A phenylalanine on a helix of the target, flanked by acidic side chains, is the most distinctive residue of this site. The target is a putative prophage maintenance system killer protein from Legionella, and the design is a 71-residue helical minibinder.

Target sequence: MELIFLTVEDVVFIQSEILSNASATDIGKLESALKRAEQYHHYENINDIIELTAIYIIGIAKAHAFPDGNKRTAFLSATYFLDLNGYALEENSELPDIIEKAASGVVDRERLVELLKPYIFSNE

Starting binder: SEAAARRLRLLVFLLALELEAENPERSEEEYFRRIFAVVKRRDPDATEEQVRALVREEVAKSEKARAYFRR

The two are predicted to dock like this:
């Protein structure tokens, strides 16, 4: 089964749903952040859906491609990425804090994977 | 177009996620009615049949998730 990756258009659309007047300030930063997950998959053989999701969260939240809502956009984009690949992320009160810690660098990628793992399951 | 279909799927996904957060016990018909009201305004080319199929898919995924985590 081939993994389905996020596009710039996906993430921009998601961000526009969070804010009524969404505008990207740096599409190139967003594109670079999204490409990083694909590069890990293709060149470093990262196939673990949870690890790729963590790469997306950190990359999108830190990219500063939007003037506002970067962390919320990162969360929703990650949820959609999981959905595209036959997974689901359980909604729960812990996730906003986990995402914020990852965005601020308090939690690194390895720790983020461990924190997300209990909330992710396969629909198939 | 494929781009239009992808966007419709993403819109329905986001709306379903929001409705589930409000009340996970809604019937599939209530999900459809609320989602189609929004979709009709935003994508006038989307058909009732397309949206019903997408909503059914989202509700089925939601039910699987709740069953898994409620165990």
């Amino acid at each position: 089964m081939e993994l389905i990756f996020l596009t710039v258009e996906d993430v921009v659309f998601i961000q526009s749903e969070i804010l009524s007047n969404a505008s990207a300030t740096d599409i190139g930063k967003l594109e670079s952040a999204l490409k990083r997950a694909e590069q890990y998959h293709h060149y470093e053989n990262i196939n673990d859906i949870i690890e790729l999701t963590a790469i997306y969260i950190i990359g999108i939240a830190k990219a500063h491609a939007f003037p506002d809502g970067n962390k919320r956009t990162a969360f929703l984009s990650a949820t959609y990425f999981l959905d595209l690949n036959g997974y689901a992320l359980e909604e729960n009160s812990e996730l906003p804090d986990i995402i914020e810690k990852a965005a601020s660098g308090v939690v690194d990628r390895e720790r983020l994977v461990e924190l997300l793992k209990p909330y992710i399951f396969s629909n198939e | 177009s494929e781009a239009a279909a992808r966007r419709l799927r993403l819109l329905v996904f986001l709306l379903a996620l929001e409705l589930e957060a409000e009340n996970p016990e809604r019937s599939e018909e209530e999900y459809f009615r609320r989602i189609f009201a929004v979709v009709k305004r935003r994508d006038p080319d989307a058909t009732e049949e397309q949206v019903r199929a997408l909503v059914r898919e989202e509700v089925a995924k939601s039910e699987k998730a709740r069953a898994y985590f409620r165990r």

All structures and binding changes here are computed, and none is confirmed by measurement. Each trial mutates the parent, meaning the best design so far.

## Trial 1

Do L17R and K64R tighten or loosen the modelled complex?

Prediction: They tighten it, and both are carried forward. On binder helix 1, Leu17 only grazes the target's Leu76 and Thr79, whereas Arg17 rests against Thr79 and forms a salt bridge with Glu91. On helix 3, Arg64 keeps the lysine's hydrogen bond to the backbone of target Asn123 and bonds further with that residue, as does binder Lys61. Either mutation could account for the gain.

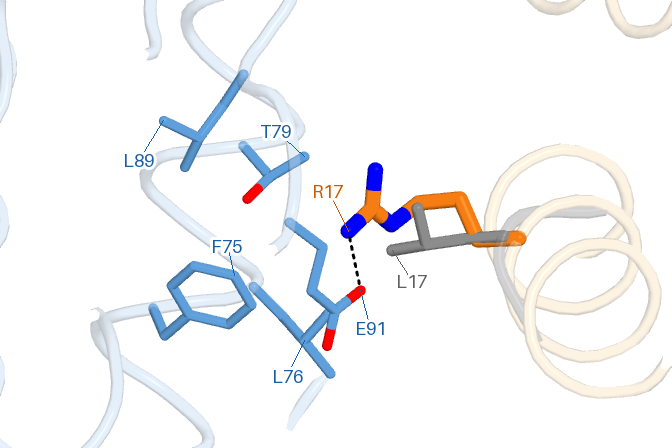
L17R near target Leu76, Thr79 and Glu91, with the old side chain gray, the new one orange and target residues blue. In every panel, a dashed line is a polar contact in that particular model; the discussion ignores those that don't recur across predictions.

## Trial 2

Could you tell me whether L10F with F69L improves affinity?

Prediction: No, affinity drops sharply. The parent's Leu10 nestles among target Asp10, Phe13, Ile14 and Tyr80, while its Phe69, on helix 3, lies against target Glu90 and Phe121. The variant cannot be placed reliably, so crowding at position 10 is only a guess.

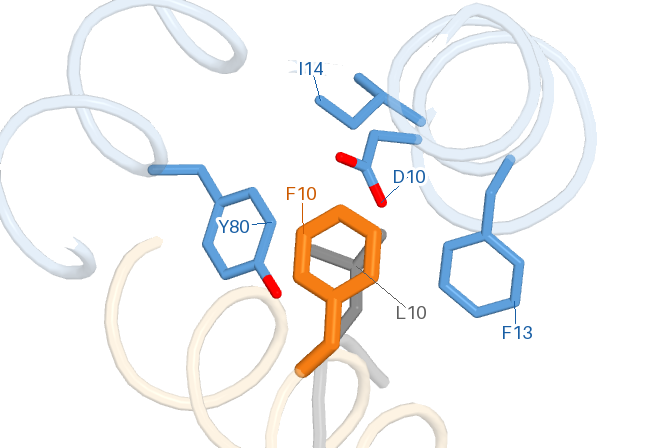
L10F among target Asp10, Phe13, Ile14 and Tyr80.

## Trial 3

Would a variant with L11Y, L19A, R42K and Y68H lose its grip?

Prediction: No, its grip tightens, and it becomes the parent. Tyr11 keeps the leucine's contact with target Phe13 and also reaches Glu17. Lys42, on helix 2, preserves the salt bridge to target Glu17, His68 stays against target Phe121, and position 19 remains outside the interface. Binder Arg64 loses its added hydrogen bond. The tyrosine's longer reach may help, but it is not tested alone.

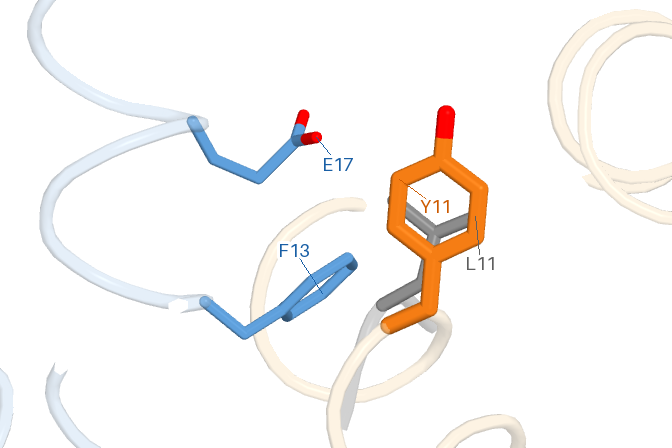
L11Y beside target Phe13 and Glu17.

## Trial 4

Do R6I and Y11I disrupt association with the target?

Prediction: Yes, severely. The parent's Arg6, on helix 1, pairs with target Asp10 and hydrogen-bonds to the backbone of Phe5. Isoleucine's side chain can do neither, and at position 11 it lacks the ring that spans target Phe13 and Glu17. No dependable bound arrangement emerges to show which loss matters.

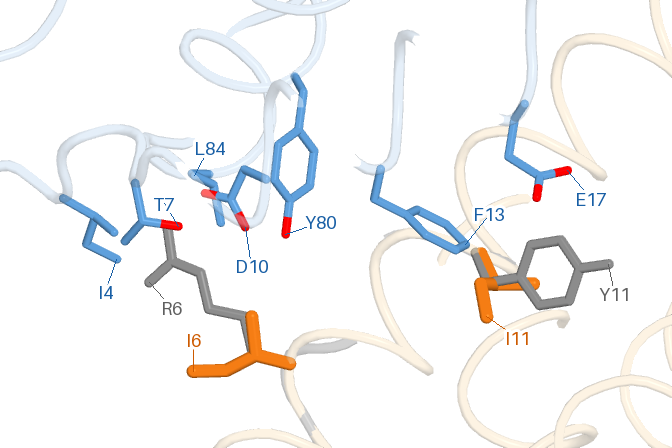
R6I and Y11I laid onto the parent's pose, near target Asp10, Phe13 and Glu17.

## Trial 5

Would you keep or drop a variant with R6A, R9A, R17Y and F69Y?

Prediction: Drop it; binding suffers greatly. The arginines that pair with target Asp10 and Glu91 are gone, as is the one brushing Tyr80, and the ring against target Phe121 gains a hydroxyl. Losing positive charge at an acidic site is a plausible cause, though the variant's placement is uncertain.

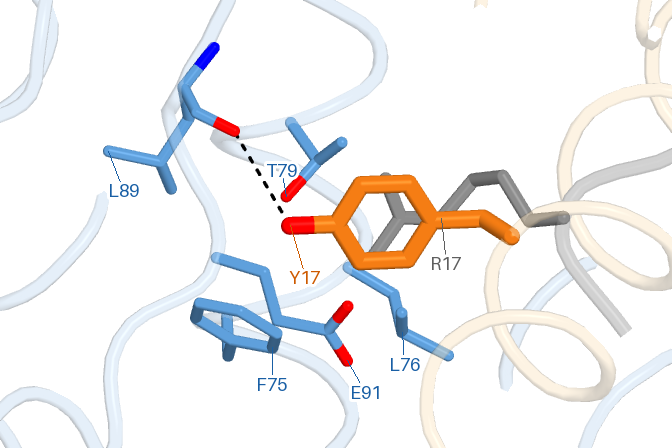
R17Y near target Leu76, Thr79 and Glu91.

## Trial 6

In the model, do R6F and F69N tighten or loosen the complex?

Prediction: They loosen it greatly. Phe6 has no charge to offer target Asp10, and the small, polar Asn69 replaces a ring that lies against target Phe121. Both could hurt, but the modelled complex is too uncertain to reveal new contacts.

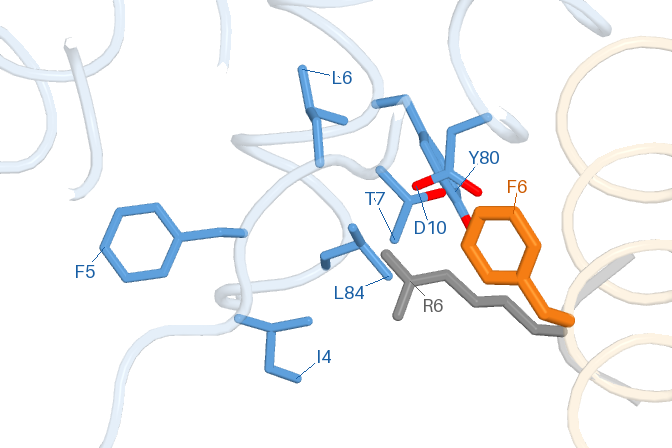
R6F laid onto the parent's pose, near target Phe5, Asp10 and Leu84.

## Trial 7

Do L10M and F69V improve the binder's affinity?

Prediction: No, affinity drops. The flexible Met10 keeps the leucine's partners, but the short Val69 loses target Phe121 and retains only Glu90. Helix 1 also seems to shift: binder Tyr11 and Leu14 trade target Glu17 for Ile18, and Leu14 leaves target Phe13.

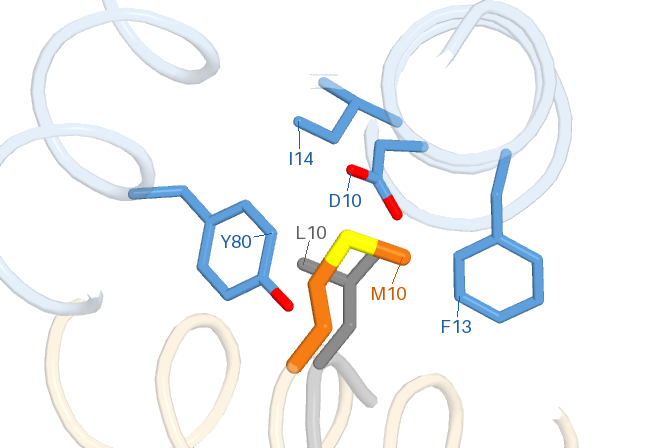
L10M among target Asp10, Phe13, Ile14 and Tyr80.

## Trial 8

With K61N and F69R, would the binder lose its grip?

Prediction: Yes, its grip loosens a great deal. On helix 3, Lys61 forms a salt bridge with target Asp83, which the neutral Asn61 reduces to a hydrogen bond. Its backbone hydrogen bond to target Asn123 becomes a simple contact. Arg69 touches target Glu90 without forming a salt bridge and loses Phe121.

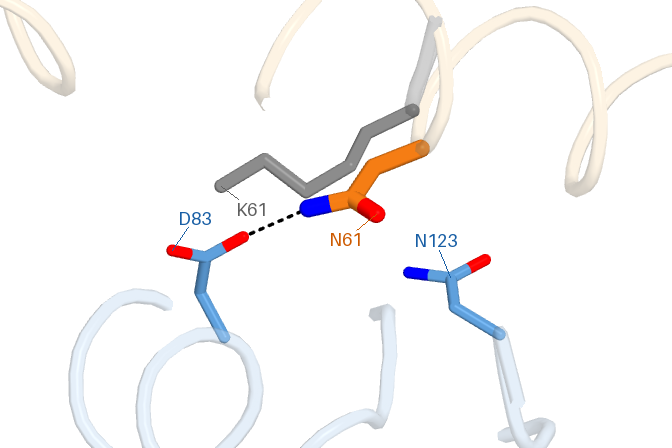
K61N beside target Asp83 and Asn123.

## Trial 9

Is association disrupted by L14V and K42H?

Prediction: Yes, strongly. Leu14 sits against target Phe13, Ile14 and Glu17, while the shorter, branched Val14 meets Ile18 and Leu76 instead. His42 scarcely reaches target Glu17, giving up the lysine's salt bridge. Binder Arg6 also loses its bond to target Phe5, suggesting that helix 1 has slipped.

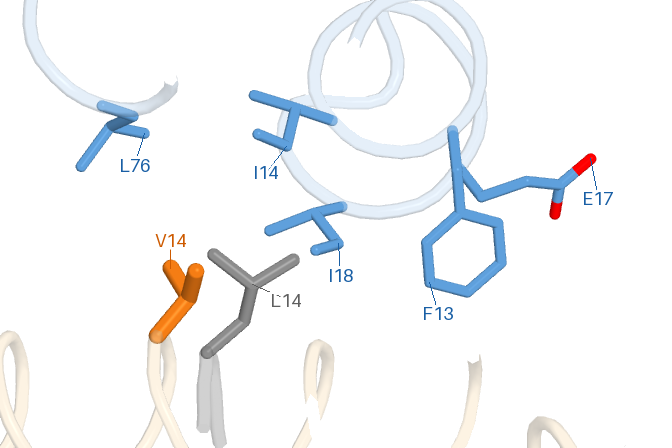
L14V with target Phe13, Ile14, Glu17, Ile18 and Leu76.

## Trial 10

Is a variant with R9H, F13Y, A19V and R41E one to keep or drop?

Prediction: Either way; binding hardly shifts, so the parent stays. Where Arg9 only brushes target Tyr80, His9 lies against it and forms a hydrogen bond. Binder Tyr13 stays beside target Tyr80 and Asp83 and adds hydrogen bonds to Thr79. Positions 19 and 41 make no lasting target contact. The new bonds leave the flat result unexplained.

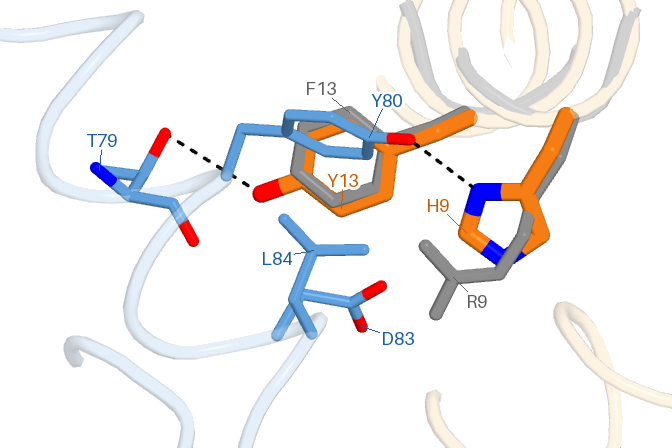
F13Y and R9H near target Thr79, Tyr80 and Asp83.

## Trial 11

Is the modelled complex tighter or looser with L10F and F69H?

Prediction: It is far looser. Phe10 keeps the leucine's hydrophobic partners but loses target Asp10, and His69 loses target Phe121. Binder Leu14 moves from target Phe13 and Glu17 to Ile18, perhaps because the bulkier Phe10 displaces helix 1.

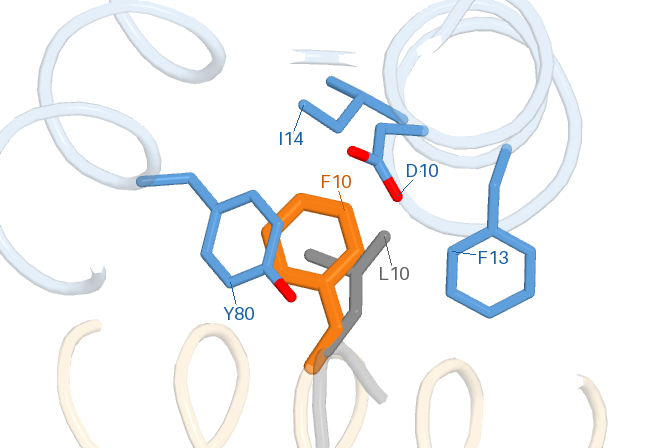
L10F beside target Asp10, Phe13, Ile14 and Tyr80.

## Trial 12

Can you say whether K61R with F69R improves affinity?

Prediction: No, affinity falls steeply. Arg61 retains the salt bridge to target Asp83, though not the backbone hydrogen bond to Asn123. Arg69 again loses target Phe121. With the charge at position 61 preserved, suspicion falls on a charged residue replacing the binder's hydrophobic Phe69.

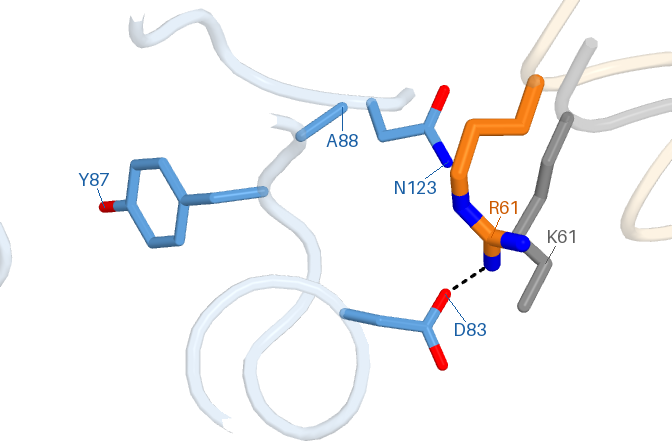
K61R near target Asp83, Tyr87 and Asn123.

## Trial 13

Would R9H and E58R cost the binder its grip?

Prediction: No, its grip tightens, and this variant becomes the parent. On helix 3, Glu58 holds a negative charge close to target Asp83, and Arg58 turns that likely repulsion into a salt bridge. His9 again bonds to target Tyr80. Since R9H also appears in the neutral trial 10, the charge reversal is the likelier cause, though it is not isolated.

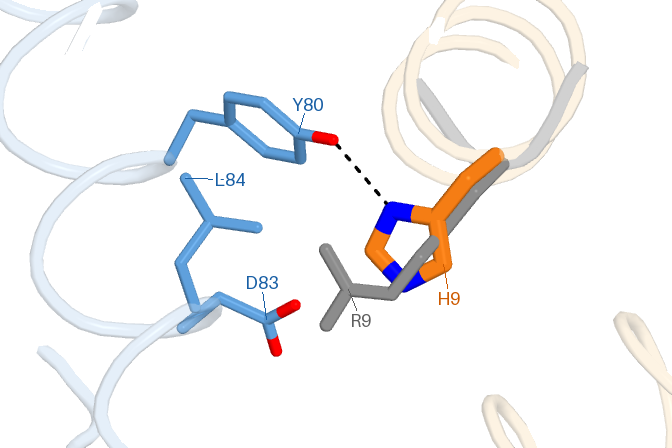
R9H beside target Tyr80, Asp83 and Leu84.

## Trial 14

Do F13Y and A65K disrupt association?

Prediction: No, association is essentially unaffected, and the parent stays. Tyr13 adds hydrogen bonds to target Thr79. On helix 3, Lys65 keeps the alanine's contacts with target Phe121 and Asn123 and bonds to the backbone of Leu89. These new bonds may merely replace bonds to water.

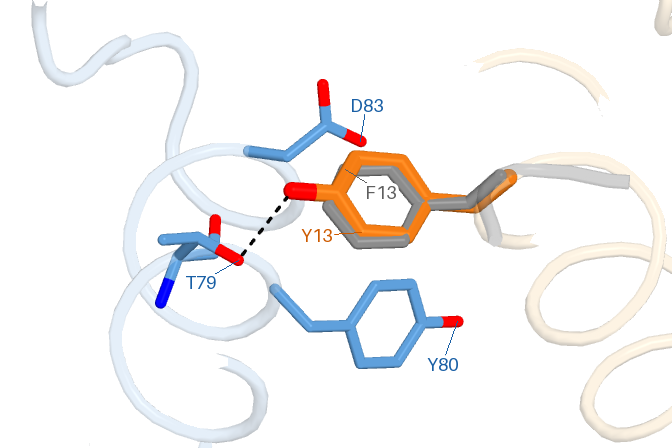
F13Y beside target Thr79, Tyr80 and Asp83.

## Trial 15

Would you keep or drop the combination of F13Y, R33E, A37P and E63R?

Prediction: Either way; binding is about the same, and the parent is retained. Tyr13 once more bonds to target Thr79, which phenylalanine's ring cannot do. Positions 33 and 37 on helix 2 and 63 on helix 3 have no persistent target contact before or after.

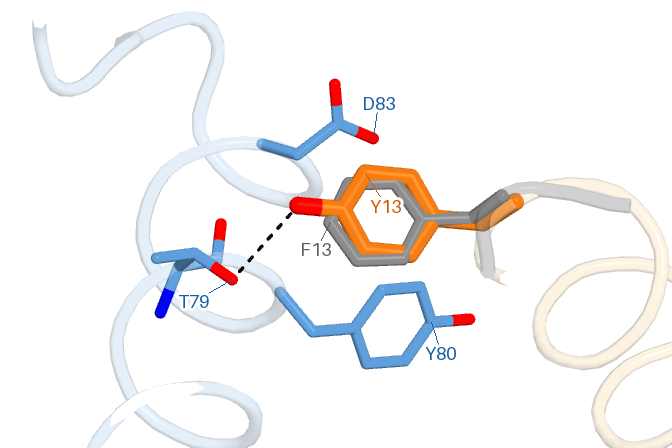
F13Y with target Thr79, Tyr80 and Asp83.

## Trial 16

Do R17L and F69M tighten or loosen the modelled complex?

Prediction: Neither; it is about unchanged, and the parent stays. Leu17 gives up the salt bridge to target Glu91 and only skims Leu76. Met69 keeps target Glu90 but loses Phe121. The contacts do not explain this tolerance, though methionine's long, hydrophobic side chain may be a fair substitute for phenylalanine.

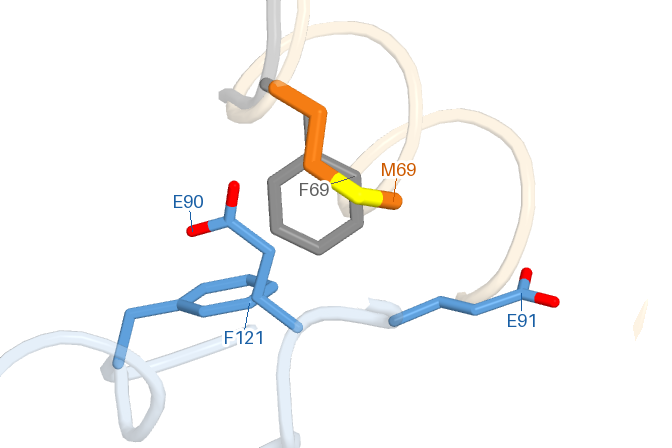
F69M near target Glu90, Glu91 and Phe121.

## What the target wants

The best design comes from trial 13 and is predicted to bind far better than the start. It carries R9H, L11Y, L17R, L19A, R42K, E58R, K64R and Y68H.

Final binder: SEAAARRLHLYVFLLAREAEAENPERSEEEYFRRIFAVVKRKDPDATEEQVRALVRERVAKSERARAHFRR

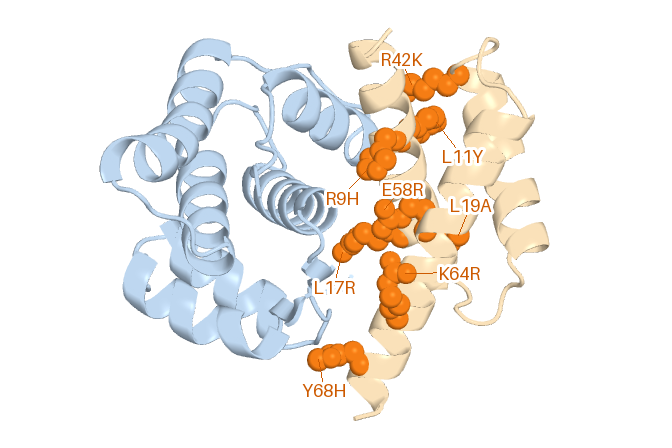
The whole final complex, with the target pale blue, the binder pale orange and side chains that differ from the start as orange spheres.

The predictions favor a hydrophobic face on binder helix 1, with leucines at 10 and 14 and aromatic rings at 11 and 13, covering the target's Phe13, Ile14 and Tyr80. Around it they favor positive side chains facing the target's acids: Arg6 for Asp10, lysine or arginine at 42 for Glu17, and Arg58 and Lys61 for Asp83. The bridge from binder Arg17 to target Glu91 appears more dispensable. On helix 3, Arg64 and His68 meet the target's C-terminal stretch, and position 69 suits phenylalanine or apparently methionine.

The predictions disfavor an acid near target Asp83, removal of binder Arg6, a ring at 10, valine at 14, and smaller or more polar residues at 69. Each of these is an inference from combined mutations. Extra hydrogen bonds to target Thr79 bring no computed gain in any combination tried.